User: The target is an HTH gntR-type domain-containing protein from Actinocatenispora, possibly just one domain of it, and the starting design is a 77-residue minibinder.

Target: MEISGDVPRYKYEQAADVIEARIESGEWPVRLPGEIELSRDLGVGRNTLRHALRLLADRGVVKILPGVAVYVVKSADRDSDS

Starting design: MSKKERLEKKLEELKIKIGAVADKAIAVHNLIKMYKKNPTKDSKKIIKILKKMRKFLNEIHMKLWEMWDKVYEELNQ

Predicted structure:
Amino acid sequence: MEISGDVPRYKYEQAADVIEARIESGEWPVRLPGEIELSRDLGVGRNTLRHALRLLADRGVVKILPGVAVYVVKSADRDSDS
Amino acid sequence: MSKKERLEKKLEELKIKIGAVADKAIAVHNLIKMYKKNPTKDSKKIIKILKKMRKFLNEIHMKLWEMWDKVYEELNQ
Repeated sequence: MEISGDVPRYKYEQAADVIEARIESGEWPVRLPGEIELSRDLGVGRNTLRHALRLLADRGVVKILPGVAVYVVKSADRDSDS
Repeated sequence: MSKKERLEKKLEELKIKIGAVADKAIAVHNLIKMYKKNPTKDSKKIIKILKKMRKFLNEIHMKLWEMWDKVYEELNQ
């Protein structure tokens, strides 16, 4: 029996995918914008954003310091001019 | 100082170091962008040096997170 409520799974997954794509494009090489700015830029509520960030942390893309910042730790982002 | 208090103090110190290294890495990244946008004869050489600095800072950043993870795990077992 499923106990989780009617959570908008697609929205937080979509937000996570957008954030990861922007990280891969080099928009945020080390640290994400604050939650207010990021929520506004993505057009999602803060709960949806926090869920998306947790998913990215579980994927190993970011590290979260609650109340402080979210840092990018994905190893694959690069400038091809090596 | 208790073991818990000592570990919490280590986490605070690591938080400060992570932020400082991240600030430096962002500054180096922004310099790379500046030289790419406004190239001169020396821009390729300067960018190559800056990319090595960015790689080094990213390596330090990852090592600091590795240390954080170890201390955090010990604190929250």

How does the binder sit?

Model: Two helices lie against the target's strands and loops. On the first, Lys15 rests on target Leu65 and Val68, Ile18 and Ala22 on Tyr71, Ile26 on Val30 and Arg31, and His29 on Pro29, while Asp23 forms a salt bridge with Arg31. On the second, Lys51 meets target Asp81, His61 meets Tyr71, and Met62 meets Val73. Binder Trp65 covers target Lys63, Leu65 and Tyr71, Trp68 touches Leu65, and Asp69 pairs with Lys63.

All structures and binding outcomes here are predicted from modeled complexes, not measured. Each mutant is built on and compared with the incumbent, the best design so far.

User: What happens on changing binder alanine 22 to glutamate? The alanine lies against target Tyr71.

Model: The mutant ranks far lower, and no reliable binding pose emerges. A long, charged side chain probably fits poorly where a methyl group meets the aromatic ring.

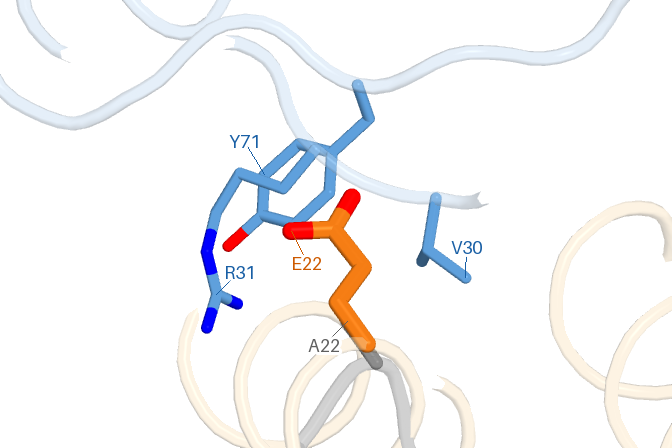
Alanine 22 to glutamate, overlaid on the earlier pose, with the old side chain gray, the new one orange, and target Val30, Arg31 and Tyr71 blue. The close-ups each come from a single predicted structure, whose polar contacts are dashed; the text follows the consensus of the predictions, so the two can differ.

User: And aspartate 23 to alanine, at the salt bridge with target Arg31?

Model: It underperforms badly in silico, leaving the binder's placement uncertain. Alanine cannot pair with arginine, so that charge pair likely helps position the first helix.

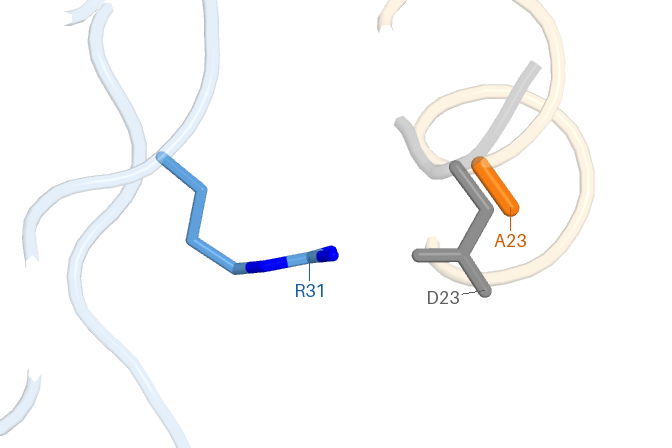
Aspartate 23 to alanine, overlaid on the earlier pose, with target Arg31.

User: Take glycine 19 to aspartate with isoleucine 26 to phenylalanine. The glycine grazes target Arg31 and Tyr71, and the isoleucine sits on Val30 and Arg31.

Model: This pair is far inferior by the score and has no dependable pose. Both mutations add bulk facing the target, so either could cause crowding.

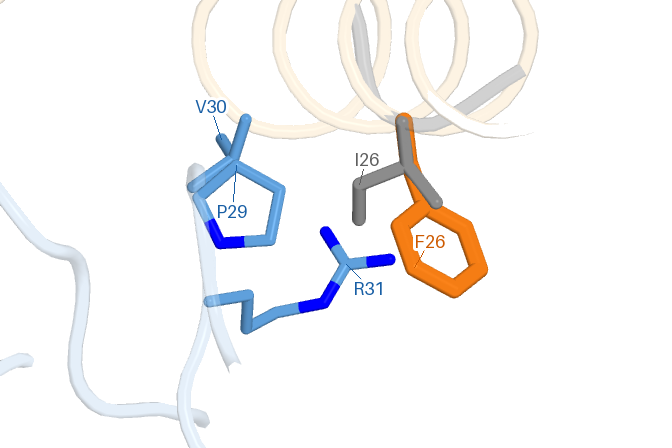
Isoleucine 26 to phenylalanine, overlaid on the earlier pose, with target Pro29, Val30 and Arg31.

User: Binder Lys15 rests on target Leu65 and Val68. What about lysine 15 to leucine?

Model: It ranks lower, without a convincing pose. Leucine looks suited to those nonpolar neighbors, so the contacts don't explain the drop. Lysine's reach or charge may matter.

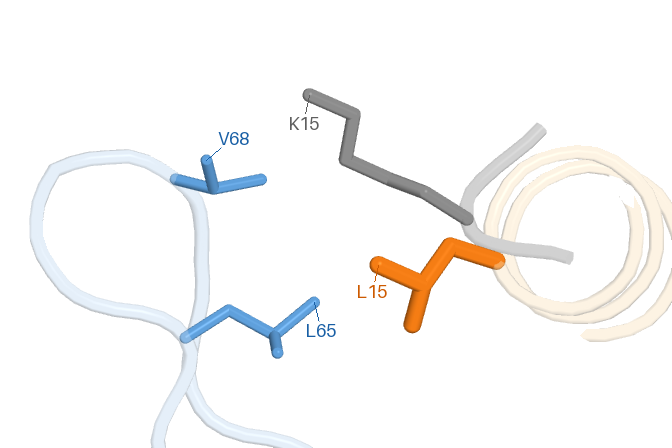
Lysine 15 to leucine, with target Leu65 and Val68.

User: How about methionine 62 to leucine with tryptophan 65 to lysine? The methionine touches target Val73, and the tryptophan covers Lys63, Leu65 and Tyr71.

Model: The mutant ranks much lower, and its docking is unresolved. Lysine would put a positive charge on a largely nonpolar patch beside target Lys63. That is a plausible cause, though the two mutations aren't separated.

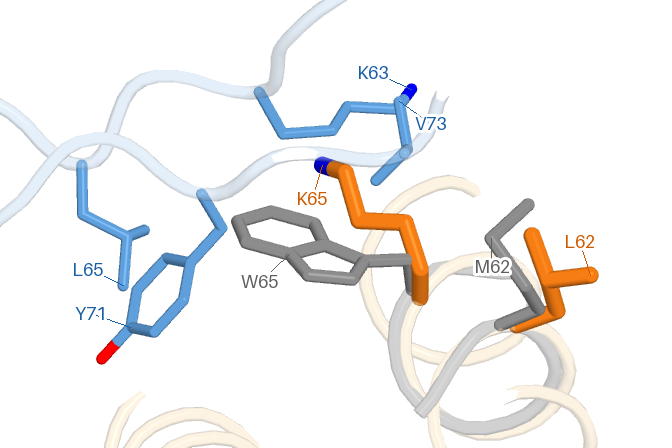
Tryptophan 65 to lysine and methionine 62 to leucine, overlaid on the earlier pose, with target Lys63, Leu65, Tyr71 and Val73.

User: What does lysine 36 to arginine do? The lysine only brushes target Asp81.

Model: It ranks about level with the incumbent, which stays. The arginine brushes target Asp79 instead, and trading one faint contact for another at the same charge seems to matter little.

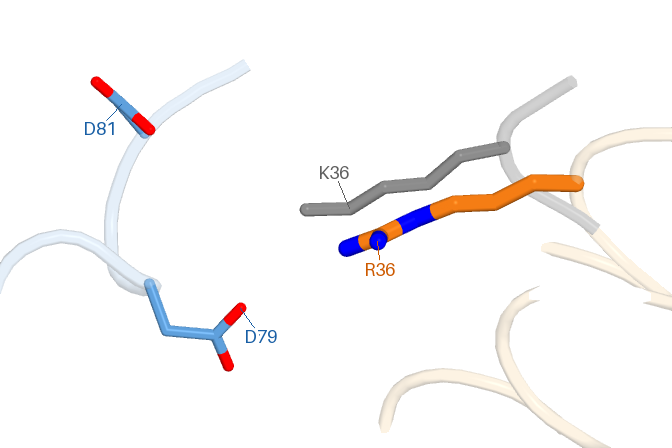
Lysine 36 to arginine, with target Asp79 and Asp81.

User: Back beside target Tyr71, what about alanine 22 to valine?

Model: By the score it is much inferior, with no trustworthy pose. Valine is uncharged, so size now looks like the problem. Its branching near the backbone also suits a helix less well.

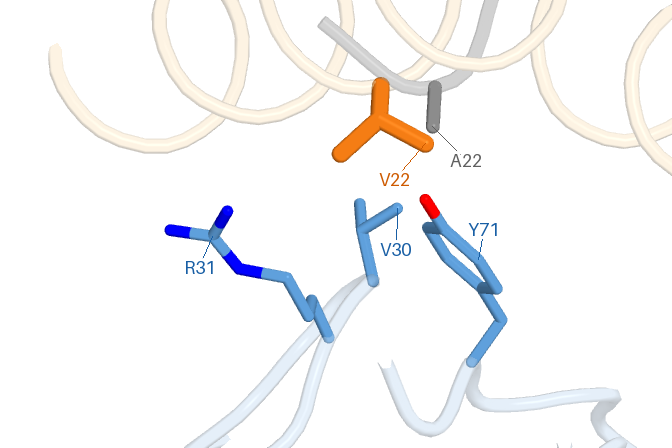
Alanine 22 to valine, with target Val30, Arg31 and Tyr71.

User: And alanine 22 to isoleucine, against that same tyrosine?

Model: That also ranks far lower and yields no settled complex. Extra nonpolar surface apparently cannot help where there is no room for it.

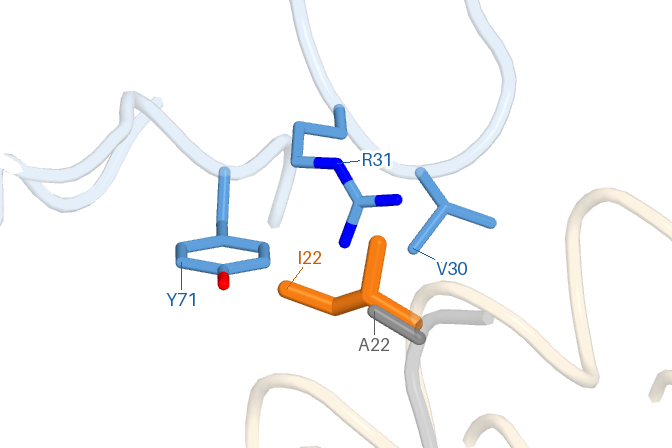
Alanine 22 to isoleucine, overlaid on the earlier pose, with target Val30, Arg31 and Tyr71.

User: Consider isoleucine 26 to leucine with methionine 62 to leucine. The isoleucine contacts target Val30 and Arg31, and the methionine contacts Val73.

Model: The two designs perform about equally in silico, so the incumbent remains. Binder Leu26 keeps Val30 but not Arg31, and Leu62 keeps Val73. Similar size and nonpolar character seem sufficient. This also points toward Lys65 as the trouble in the earlier pair containing Leu62.

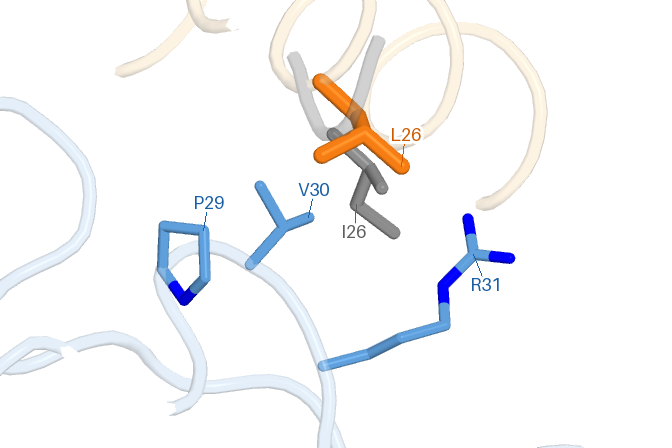
Isoleucine 26 to leucine, with target Pro29, Val30 and Arg31.

User: What of lysine 15 to glutamate with arginine 54 to histidine? The lysine lies on target Leu65 and Val68, and the arginine is marginally in touch with Asp79.

Model: The mutant ranks far lower and cannot be placed with confidence. Glutamate brings a shorter, acidic side chain to a nonpolar patch, while histidine gives up most of the charge near Asp79. Either could contribute.

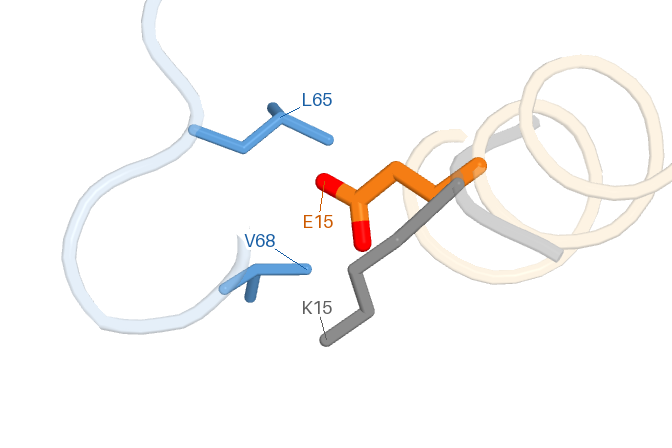
Lysine 15 to glutamate, overlaid on the earlier pose, with target Leu65 and Val68.

User: And lysine 15 to tryptophan with alanine 25 to phenylalanine? The lysine has those same partners, and the alanine skims target Val30.

Model: Together they underperform heavily in silico, with no credible pose. The large rings may hold the first helix away from the target, though neither can be blamed individually.

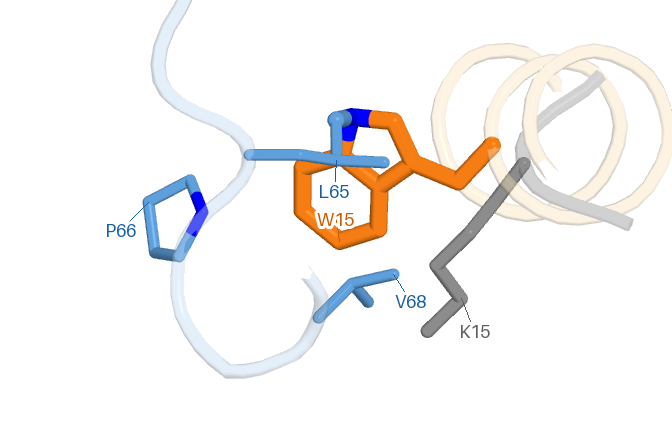
Lysine 15 to tryptophan, with target Leu65, Pro66 and Val68.

User: Binder Asn58 makes no lasting contact with the target. What about asparagine 58 to tyrosine?

Model: This mutant outperforms the incumbent in silico and replaces it. Tyr58 reaches from the second helix to target Val30 and Arg78. Its ring probably fills space that asparagine leaves unused, lying against the valine and the arginine's long side chain.

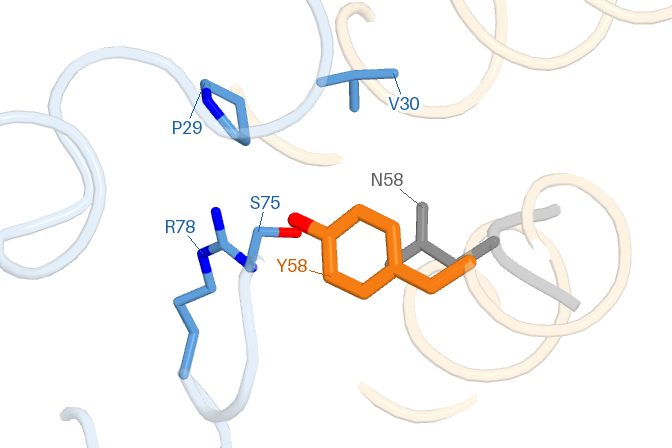
Asparagine 58 to tyrosine, with target Pro29, Val30, Ser75 and Arg78.

User: With Tyr58 carried forward, what about methionine 62 to tryptophan, where the methionine meets target Val73?

Model: It is far inferior by the score. The new ring touches target Lys63, Val72 and Val73, but binder Trp65 loses the contact it has with Val73 in the incumbent. The bulk probably disturbs neighboring packing, so touching more residues need not mean a better fit.

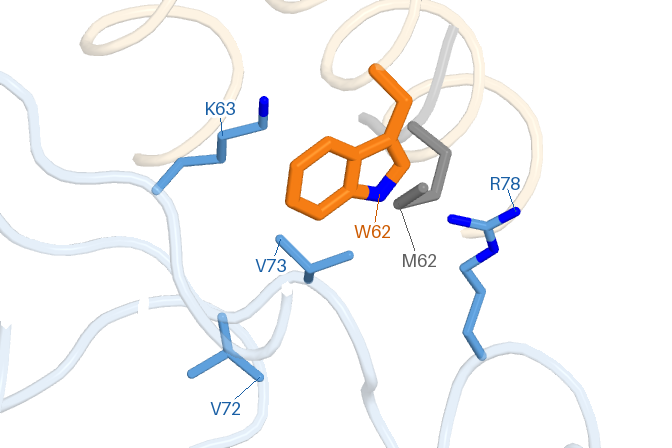
Methionine 62 to tryptophan, with target Lys63, Val72, Val73 and Arg78.

User: How does alanine 22 to glutamate fare on this incumbent? The alanine still sits on target Tyr71.

Model: Again it ranks far lower, with no reliable pose. Binder Tyr58 evidently does not offset the likely crowding there.

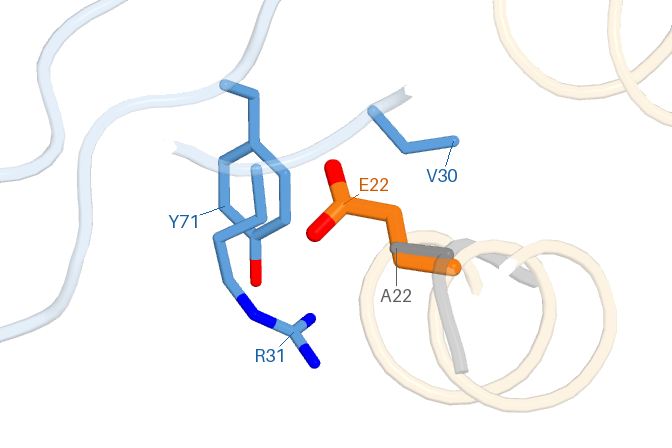
Alanine 22 to glutamate in the Tyr58 design, overlaid on the earlier pose, with target Val30, Arg31 and Tyr71.

User: Suppose alanine 22 to glutamate, by target Tyr71, comes with lysine 55 to aspartate, a position without a stable target contact?

Model: The mutant underperforms by a wide margin in silico, and its position is undefined. Glu22 does that alone, so this says little about Asp55.

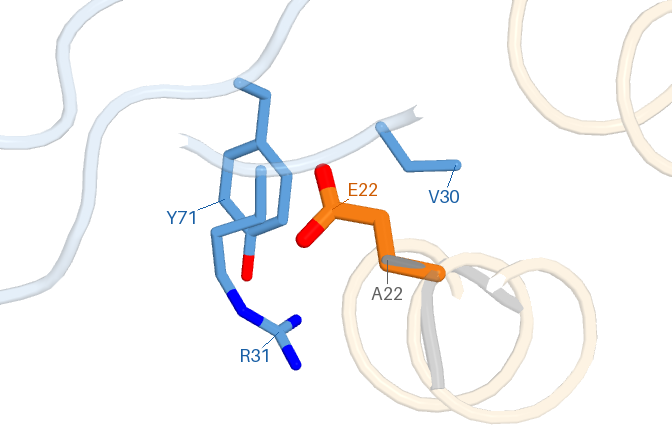
Alanine 22 to glutamate in the double mutant, overlaid on the earlier pose, with target Val30, Arg31 and Tyr71.

User: What about aspartate 23 to leucine, at the residue paired with target Arg31?

Model: It ranks lower. Leucine only grazes Arg31. Elsewhere, binder Arg54 gains a salt bridge with target Asp79, and binder Lys51 loses Asp81. As with alanine here, the missing charge pair is the likely cost, and the new bridge apparently doesn't repay it.

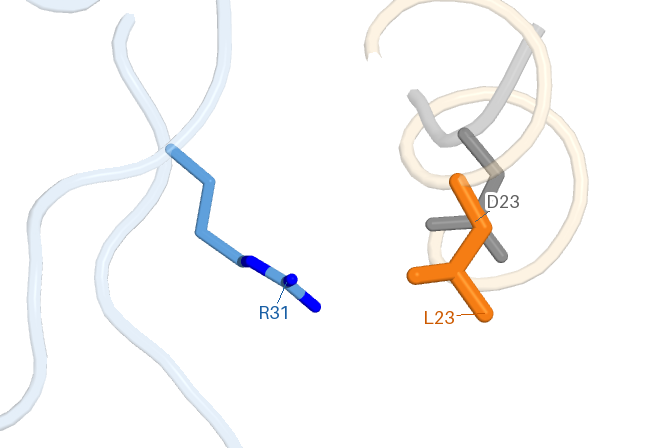
Aspartate 23 to leucine, with target Arg31.

User: Take isoleucine 26 to arginine with lysine 51 to histidine. The isoleucine lies on target Val30 and Arg31, and the lysine on Asp81.

Model: The result is much inferior by the score, with no clear docking. An arginine could repel target Arg31 and cover Val30 poorly, but the histidine may share responsibility.

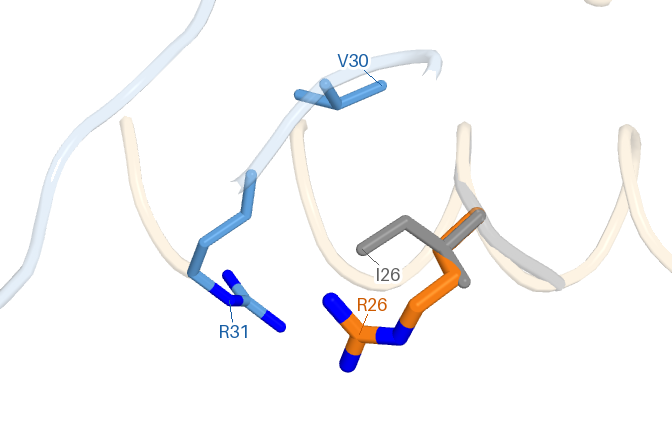
Isoleucine 26 to arginine, overlaid on the earlier pose, with target Val30 and Arg31.

User: And tryptophan 65 to isoleucine with aspartate 69 to glutamate? The tryptophan touches target Lys63, Leu65, Tyr71 and Val73, and the aspartate pairs with Lys63.

Model: This mutant ranks far higher and becomes the incumbent. Ile65 keeps target Lys63, Leu65 and Tyr71 but lets go of Val73. Glu69 retains the salt bridge and also lies along Lys63. Binder Trp68 gains target Pro66 and Val68, and binder Tyr72 gains Pro66. Meanwhile, binder Lys15 loses Leu65, Ile26 loses Arg31, and Lys51 loses Asp81.

A smaller nonpolar residue and a longer acid may let the second helix settle toward the target's Pro66 loop. Neither mutation is tested alone, so the credit belongs to the pair.

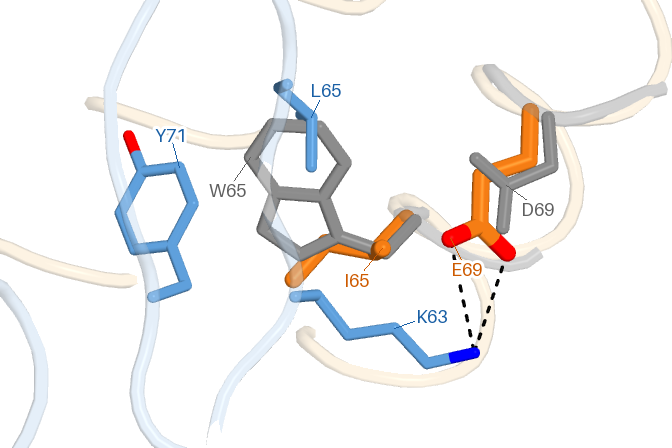
Tryptophan 65 to isoleucine and aspartate 69 to glutamate, with the old binder overlaid on the new pose and target Lys63, Leu65 and Tyr71 shown.

User: From there, what about lysine 15 to alanine with alanine 22 to methionine? The lysine now rests on target Val68, and the alanine lightly touches Val30, Arg31 and Tyr71.

Model: It underperforms sharply in silico and gives no dependable pose. Ala15 probably cannot reach Val68, and Met22 adds bulk where other larger residues fare poorly. Either could account for the drop.

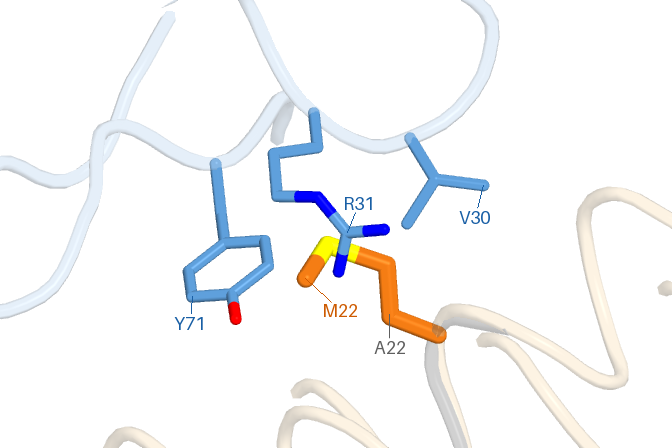
Alanine 22 to methionine, overlaid on the earlier pose, with target Val30, Arg31 and Tyr71.

User: Which design is best overall?

Model: The one carrying asparagine 58 to tyrosine, tryptophan 65 to isoleucine and aspartate 69 to glutamate. It ranks far higher than the start, and its interface is predicted with confidence.

Final design: MSKKERLEKKLEELKIKIGAVADKAIAVHNLIKMYKKNPTKDSKKIIKILKKMRKFLYEIHMKLIEMWEKVYEELNQ

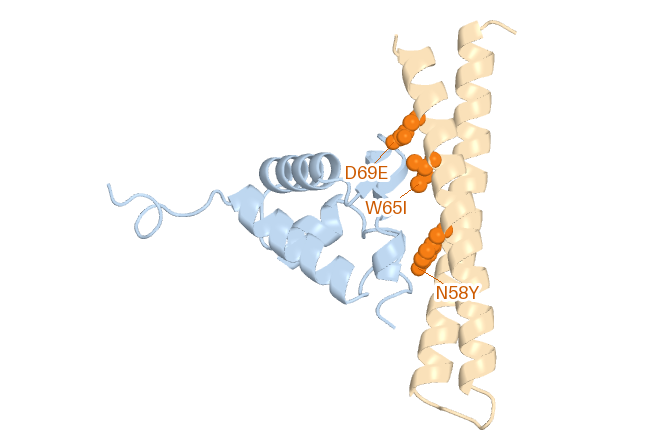
The whole final complex, with the target pale blue, the binder pale orange, and side chains that differ from the start as orange spheres.

User: So what does this target want from a binder?

Model: The predictions favor nonpolar packing across the target's Leu65, Val68 and Tyr71, flanked by acids that pair with its Arg31 and Lys63.

On the binder's first helix, that means keeping Asp23 for Arg31, a small alanine at 22, and isoleucine or leucine at 26 for Val30. Lys15, on Val68, fares better than every replacement tried, although most come with other mutations. Binder Ile18 and His29 contact Tyr71 and Pro29, but alternatives are untested.

On the second helix, the predictions favor Ile65 and Glu69 together by target Lys63, with methionine or leucine at 62 for Val73. Binder His61 rests on Tyr71, while Trp68 and Tyr72 reach Pro66. Tyrosine at 58 helps when introduced, though it is not among the final pose's main contacts.

They disfavor enlarging binder position 22, removing the acid at 23, and putting tryptophan at 62. Lysine at 65 and arginine or phenylalanine at 26 also look best avoided, with the caution that each is seen only alongside another mutation.